# Nanobody variants against a molybdopterin cofactor sulfurase domain containing protein

The target was a molybdopterin cofactor sulfurase domain containing protein from Gammaproteobacteria.

Target sequence: MSRFLSNIQAGRLEWIGLRPERQAPMRVVEQALAIADRGLQGDRRAVGSKGAARQITIISDEFIQSIAENLGREFISPDLLRRNLVVSGLKLNALHYQYIQIGDAVFQLTATCHPCSRMDSTLGEGGLAAMLGYGGMCANIIESGKIQCGDTVLYLPPGTYQDRQMILC

Starting nanobody (VHH) binder, numbered sequentially: QVQLQESGGGLVQAGGSLRLSCAASGYTFSIYPMGWYRQAPGKEREFVAAISLGGIAAYADSVKGRFTISRDNAKNTVYLQMNSLKPEDTAVYYCAAGRGADWRQPTYWGQGTQVTVSS

Co-folded model of the target and the binder:
């Protein structure tokens, strides 16, 4: 299985959004600082206790298009989905518990990110149902670093990441 | 502020081709899904094509197989390649960009460019 995962083409970071306050509109940014064990600087999740679950949420552009199709729409603006990162060209849900690098930061994908019950009010009638199974992934930030739109999203196979952590030994 | 400017319209014979361009300025081009709409005289504006942030395209049934949408993030430009044109494609073509709070309707529109297909 890992041999097939190592052949996954690199992805691209397409979009970054921050949630400055609960239920406030997302703030779209070109770059952000990912803070290990916390979240993206400026996101409300980053100001909580270290080690909080669901430090960051990531969805694929491909999933956003599937949600739009499920709703019979031409497209959906990413800021309505309340996800922090949009990536393309990588099957995120196949990478459960795996590591990715974006810019200077490293993330571990930890769980499927289920849509919030408020999606019907946000996306209109049928919004929650349209997003089921397409909510993307939750992740923890393992190494801090700057990320920016246009960055390559690299899958780090288990041996590759382990080798990086053991370099100093 | 996003501003959209279309170009490339004109008069063409049926069966011919045209390529429309839409140059975006203001915010970063890559933060919006973008698309093309058209309006024929006496008709409602209708969807033609859309392209996602990562380049996934969607088309109206009436243009599938004949039209191709693409985007060039380095040039902040969206293109519509129109092949096998029919008189029914005659319309003003508008570039559009989506925005957060009103996901059902594009927030930003260009001024439009006329496409006329003669038989």
């Amino acid at each position: 299985m890992s041999r097939f995962l190592s052949n996954i083409q690199a992805g691209r970071l397409e979009w970054i959004g921050l949630r400055p306050e609960r239920q406030a509109p997302m703030r779209v940014v070109e770059q952000a600082l990912a803070i290990a064990d916390r979240g993206l600087q400026g996101d409300r999740r980053a100001v909580g206790s270290k080690g909080a679950a669901r430090q960051i949420t990531i969805i694929s552009d491909e999933f956003i298009q599937s949600i739009a199709e499920n709703l019979g729409r031409e497209f959906i603006s990413p800021d309505l989905l309340r996800r922090n990162l949009v990536v393309s060209g990588l099957k995120l849900n196949a990478l459960h518990y795996q590591y990715i690098q974006i810019g200077d930061a490293v993330f571990q994908l930890t769980a499927t990110c289920h849509p919030c019950s408020r999606m019907d009010s946000t996306l209109g009638e049928g919004g929650l149902a349209a997003m089921l199974g397409y909510g993307g992934m939750c992740a923890n930030i393992i190494e801090s670093g700057k990320i920016q739109c246009g960055d390559t999203v690299l899958y780090l196979p288990p041996g590759t990441y382990q080798d990086r952590q053991m370099i100093l030994c | 502020q996003v501003q959209l400017q279309e170009s490339g319209g004109g008069l063409v014979q049926a069966g011919g081709s045209l390529r429309l361009s839409c140059a975006a300025s203001g915010y970063t081009f890559s933060i919006y899904p973008m698309g093309w709409y058209r309006q024929a005289p006496g008709k409602e504006r209708e969807f033609v094509a859309a392209i996602s942030l990562g380049g996934i395209a969607a088309y109206a049934d009436s243009v599938k197989g004949r039209f191709t949408i693409s985007r060039d993030n380095a040039k902040n430009t969206v293109y519509l390649q129109m092949n096998s044109l029919k008189p029914e494609d005659t319309a003003v073509y508008y570039c559009a960009a989506g925005r957060g709070a009103d996901w059902r309707q594009p927030t930003y529109w260009g001024q439009g460019t006329q496409v006329t297909v003669s038989s």

All structures and mutation effects were inferred from computational predictions, and none was measured.

## T28->M

The first variant replaced T28 in the binder's CDR1. The starting sequence, which served as the initial working design, could not be placed reliably on the target, so T28 had no assignable partner. In predicted binding, T28->M versus the working design went to the working design. The variant's placement was also uncertain, leaving the loss unexplained.

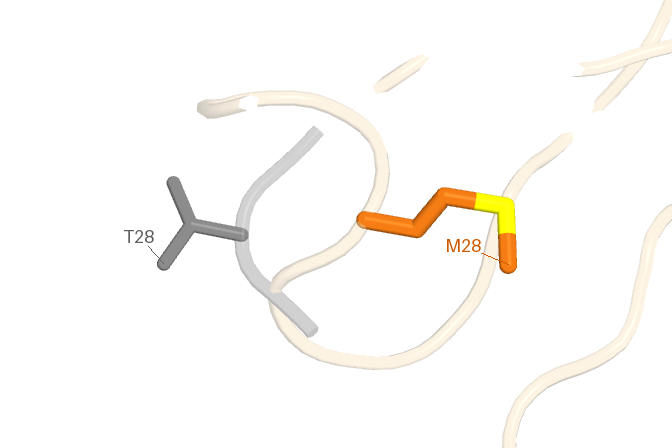
T28->M, with the old binder laid onto the new pose and no target residue near enough to draw (close-ups show old side chains in gray, new ones in orange and target residues in blue). Dashes in these pictures mark polar contacts in a single prediction; only those that persist from model to model count as bonds in the text.

## A50->M + W103->Y

This pair enlarged the binder's A50 in CDR2 and gave W103 in CDR3 a smaller aromatic ring. Neither original residue had defined contacts. Its main predicted effect was a weaker interaction with the target, and it was dropped. No dependable binding mode emerged to show which mutation was responsible.

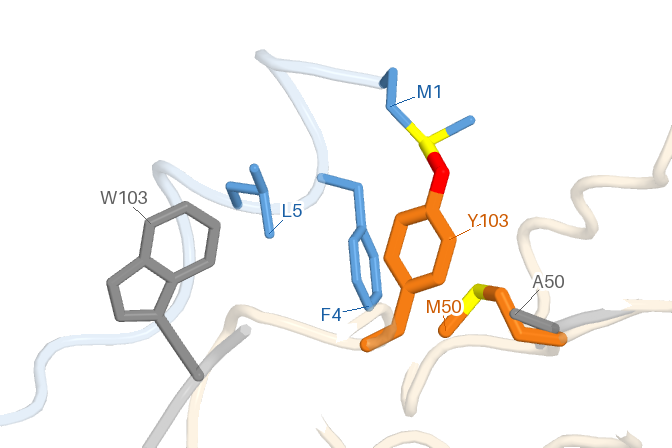
A50->M + W103->Y near target M1, F4 and L5, with the old binder laid onto the new pose.

## S52->F + L53->W

The binder's CDR2 neighbours S52 and L53, whose partners were unresolved, both became aromatic. Should the binder carry this pair, its affinity was predicted to fall, so the working design stood. The added hydrophobic surface did not settle the nanobody on a site.

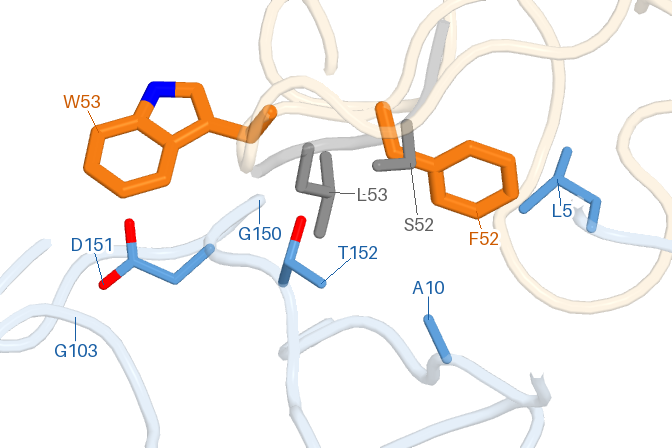
S52->F + L53->W near target L5, A10, D151 and T152, with the old binder laid onto the new pose.

## G98->N + P106->A

Two binder CDR3 residues without assignable contacts, G98 and P106, were replaced. With these mutations, the modelled binder appeared to bind less tightly, and neither was kept. Replacing glycine and proline can alter a loop's shape, but the complex was too uncertain to support that explanation.

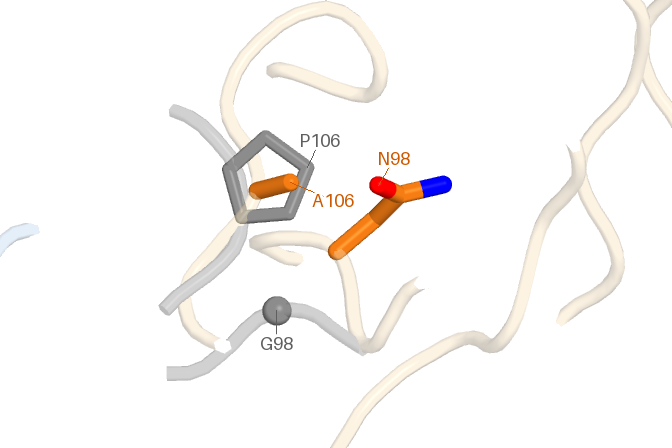
G98->N + P106->A, with the old binder laid onto the new pose and no target residue within drawing range.

## S30->H

Histidine replaced S30, a small polar residue in the binder's CDR1 with no established partner. Between S30->H and the working design, the predicted binding advantage lay with the working design. The variant lacked a trustworthy orientation, so no contacts could be assigned to the new ring.

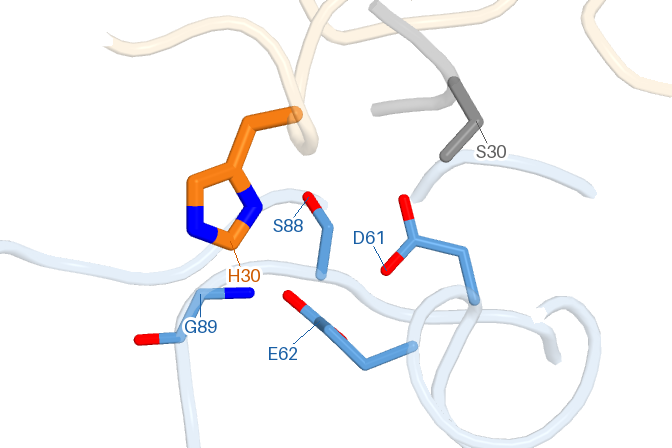
S30->H near target D61, E62, S88 and G89, with the old binder laid onto the new pose.

## P33->I + L53->N

This variant removed a proline from the binder's CDR1 and made a CDR2 leucine polar, both at positions with undetermined contacts. The key result was a weaker computed interaction, and the pair was discarded. Its position on the target remained ambiguous and offered no explanation.

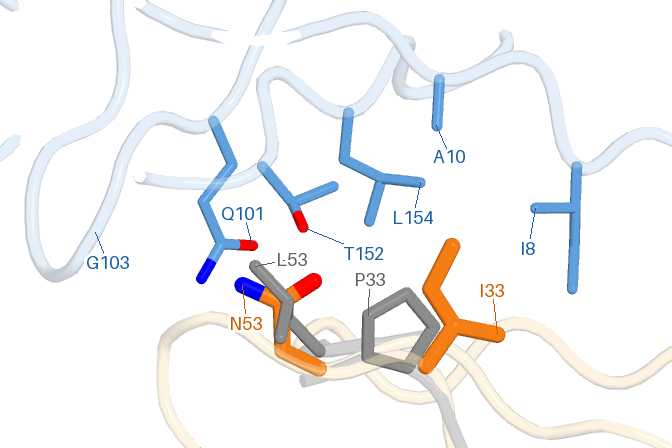
P33->I + L53->N near target I8, A10, Q101, T152 and L154, with the old binder laid onto the new pose.

## G100->V + W103->Y

In the binder's CDR3, G100 gained a branched side chain and W103 became tyrosine. Neither had identifiable partners. A binder carrying both mutations was expected to lose affinity, so the starting sequence was retained. The model again failed to locate the nanobody with confidence.

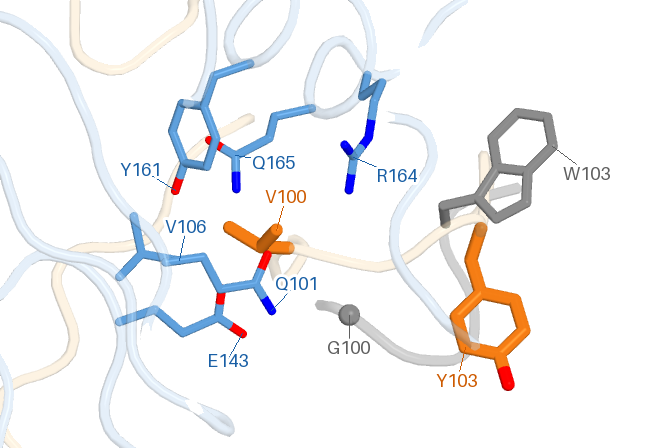
G100->V + W103->Y near target Q101, V106, E143, Y161, R164 and Q165, with the old binder laid onto the new pose.

## T28->E + A58->V

This pair added a negative charge to the binder's CDR1 and a larger aliphatic group to CDR2, where T28 and A58 had no resolved contacts. With T28->E + A58->V, the binder was predicted to bind more tightly, and the variant became the working design.

Contacts could now be assigned. Binder E28 grazed target V28, while binder V58 lay at the edge of target Q65 and E74. Such light contacts did not readily explain the gain, and neither mutation could be credited separately.

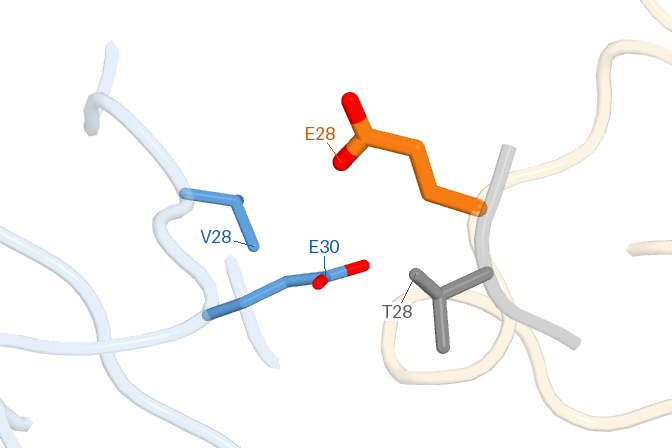
Binder T28->E beside target V28 and E30.

## I31->A + M34->T

Two hydrophobic residues in the binder's CDR1 were made smaller. I31 had rested against target V28, whereas M34 had no persistent contact. Against the working design, the predicted binding advantage went to the variant, and both mutations were carried forward.

Binder A31 formed a backbone hydrogen bond to W15, in a target strand, and T34 still made no steady contact. Elsewhere, binder S52 came to rest against target Q65. A smaller side chain at position 31 may have let the backbone approach the strand, although an indirect contribution from T34 could not be excluded.

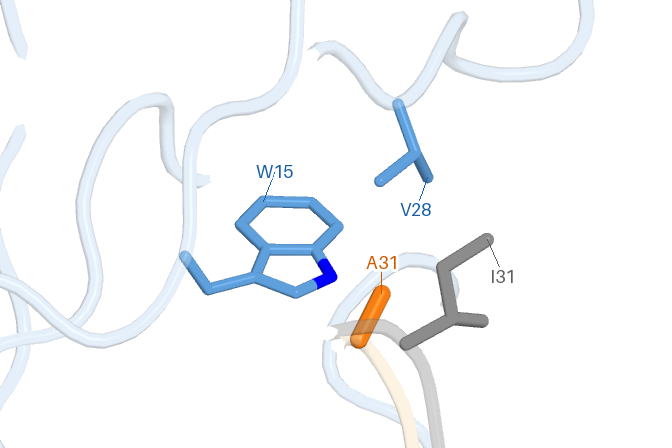
I31->A beside target W15 and V28.

## S30->H with E28, A31, T34 and V58

S30->H was tried again, now in a binder whose S30 brushed target E14. Here the central finding was a stronger predicted interaction, and the mutation was kept.

Binder H30 hydrogen-bonded to target E30 and packed against target C149, both in loops. Histidine offers a hydrogen-bond donor and a flat ring, which plausibly suited a carboxylate next to a nonpolar side chain. Since the same mutation had been unfavourable in the starting sequence, its benefit probably depended on CDR1 already being positioned near these partners.

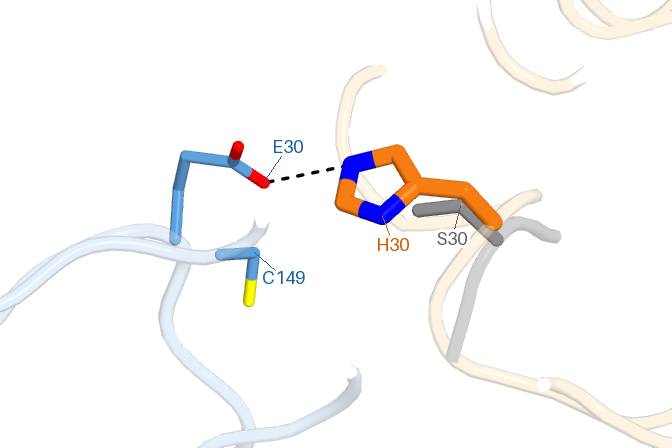
S30->H beside target E30 and C149.

## Y32->H + G100->V

Before this pair of mutations, binder Y32 in CDR1 lightly touched target S77, and binder G100 in CDR3 skimmed target S77, D79 and L80. Should the binder carry both, its affinity was predicted to fall sharply, and they were rejected.

The variant no longer had a reliable placement. Valine may have crowded a close approach that glycine allowed, consistent with the earlier loss in a pair containing G100->V. Neither variant isolated that mutation, however.

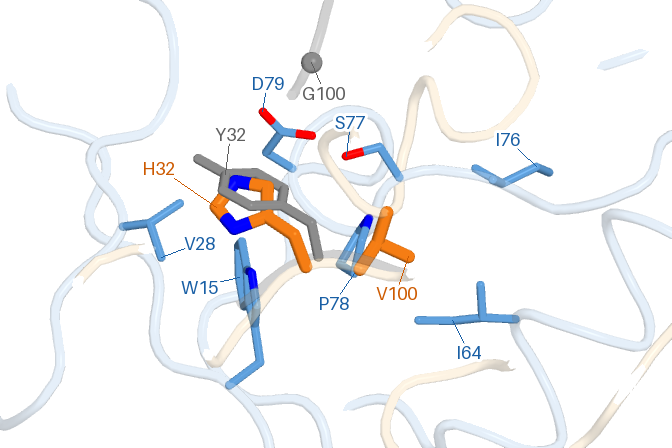
Y32->H + G100->V laid onto the earlier pose, near target W15, S77, P78 and D79.

## Y27->M

Binder Y27, in CDR1, had packed against target E30 and was changed to methionine. With Y27->M, the binder appeared in the model to bind more tightly, and this became the working design.

M27 itself kept no steady contact with the target, and the gains lay elsewhere. Binder L53 acquired a backbone hydrogen bond to target D61 and packing against target V86, while binder W103 settled against target L80. Removing the ring may have allowed the nanobody to seat CDR2 and CDR3 more closely.

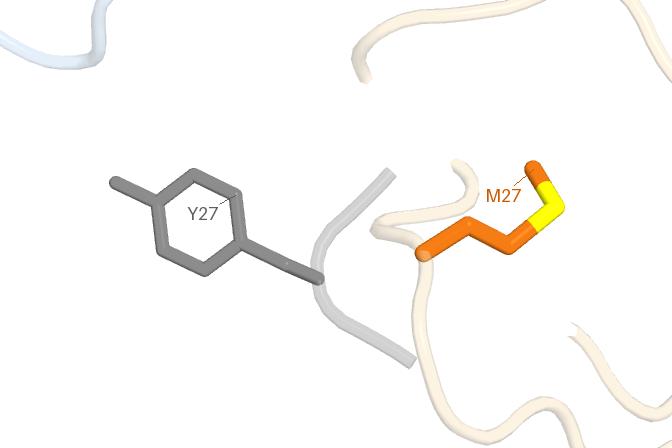
Y27->M, with the old binder laid onto the new pose and no target residue close enough to show.

## S52->K

Lysine replaced the binder's CDR2 residue S52, which had hydrogen-bonded to D61 in a target helix. In predicted binding, the working design held a large advantage over S52->K and was retained.

The variant lost its defined binding mode. Although lysine can pair with aspartate, it was probably too long for a space where serine already reached its partner. A size limit would also fit the earlier loss with F52, though that came from a double mutant of uncertain orientation.

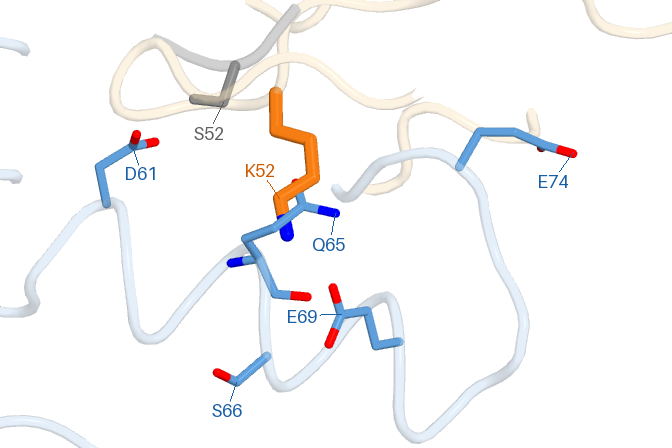
S52->K laid onto the earlier pose, near target D61, Q65, S66, E69 and E74.

## Y32->F + L53->F

Phenylalanine replaced binder Y32, by now without a stable contact, and binder L53. The leucine had nestled against target W15, P78 and V86, with its backbone hydrogen-bonded to target D61. The chief consequence was a much weaker predicted interaction, and the pair was not adopted.

No reliable complex remained. A rigid ring may have fitted the hydrophobic patch less well than leucine did. Tryptophan and asparagine at position 53 had also appeared in unfavourable pairs, but L53 was never changed alone, and loss of the Y32 hydroxyl could have contributed.

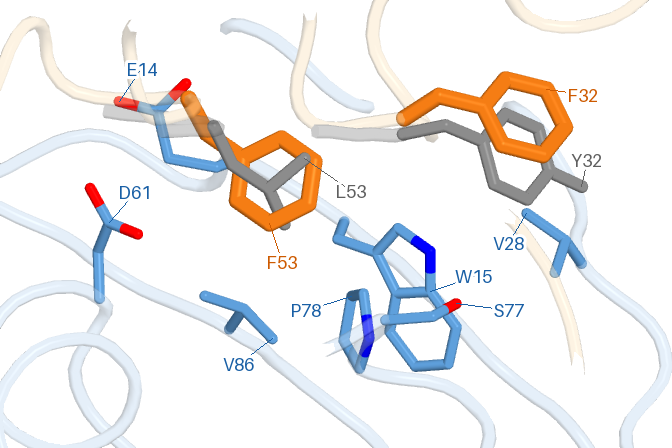
Y32->F + L53->F near target W15, D61, S77, P78 and V86.

## A31->W + A50->K

Two binder alanines were enlarged. A31 had made the backbone hydrogen bond to target W15, and A50 had only glancing contact with target E74 and F75. A binder carrying this pair was expected to suffer a large fall in affinity, so both alanines stayed.

The model could no longer orient the nanobody with confidence. Either tryptophan's bulk or lysine's length and charge could have obstructed a close approach.

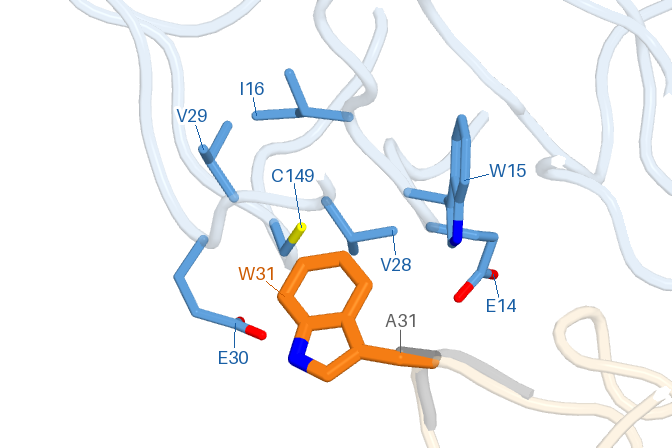
A31->W laid onto the earlier pose, near target E14, W15, V28, E30 and C149.

## H30->Y + A31->L

This variant altered adjacent residues in the binder's CDR1. H30 had engaged target E30 and C149, and the A31 backbone had bonded to target W15. With H30->Y + A31->L, the binder was predicted to bind less tightly, and the working design was unchanged.

Binder Y30 preserved the hydrogen bond to target E30 but lost the packing against C149. Binder L31 kept the backbone bond and added packing against target W15 and V28. Meanwhile, binder E28 came close to the similarly charged target E30. This repulsion and the lost cysteine contact may have outweighed the added packing, although the two mutations were not separated.

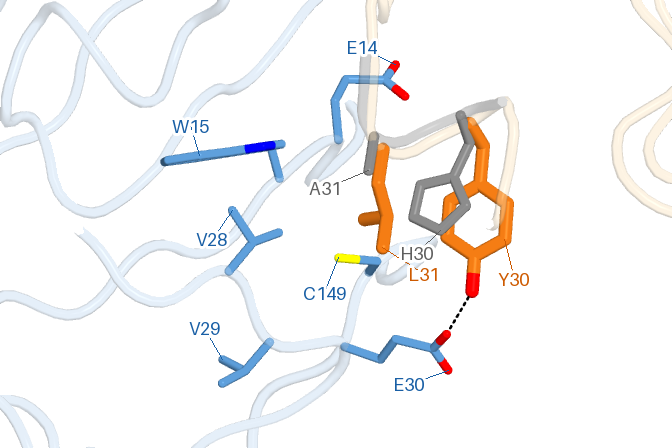
H30->Y + A31->L beside target W15, V28, E30 and C149.

## Y27->M + T28->E + S30->H + I31->A + M34->T + A58->V

The best design overall combined these mutations: QVQLQESGGGLVQAGGSLRLSCAASGMEFHAYPTGWYRQAPGKEREFVAAISLGGIAVYADSVKGRFTISRDNAKNTVYLQMNSLKPEDTAVYYCAAGRGADWRQPTYWGQGTQVTVSS

Its predicted binding was far better than that of the starting sequence, and its interface was modelled with moderate confidence.

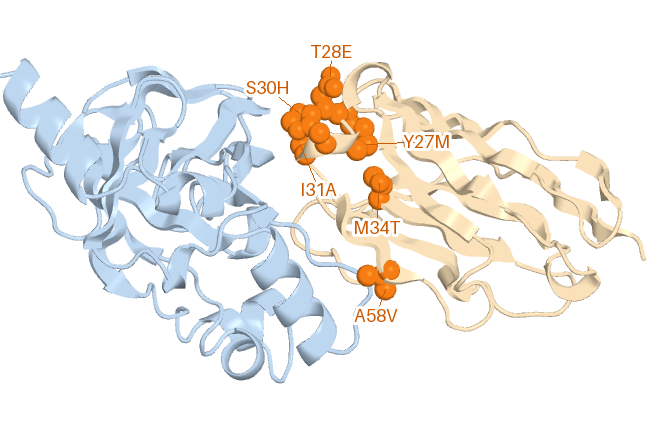
The whole final complex, with the target in pale blue, the binder in pale orange and side chains differing from the start as orange spheres.

The predictions favoured a binder that brought its backbone close to the target through all three CDRs. In CDR1, this meant histidine at position 30 to engage target E30 and C149, and a small residue at 31 for the backbone bond to target W15. Methionine was preferred to tyrosine at binder position 27, apparently indirectly. In CDR2, the short, polar S52 and the backbones of L53 and G54 hydrogen-bonded to target D61, while the aliphatic L53 side chain covered target W15, P78 and V86. In CDR3, the G100 backbone bonded to target D79.

Aromatic and nonpolar binder side chains supplied the remaining packing: P33 against target F75 and S77, framework F47 against target E74, I56 against target E62 and Q65, W103 against target R73 and L80, and P106 against target F75. None was mutated alone, so their roles rested mainly on the modelled contacts.

The predictions disfavoured lysine at binder position 52, despite the acidic partner. On the weaker evidence of paired mutations, they also favoured keeping leucine at 53, avoiding larger side chains at 31, 50 and 100, and holding binder E28 away from target E30.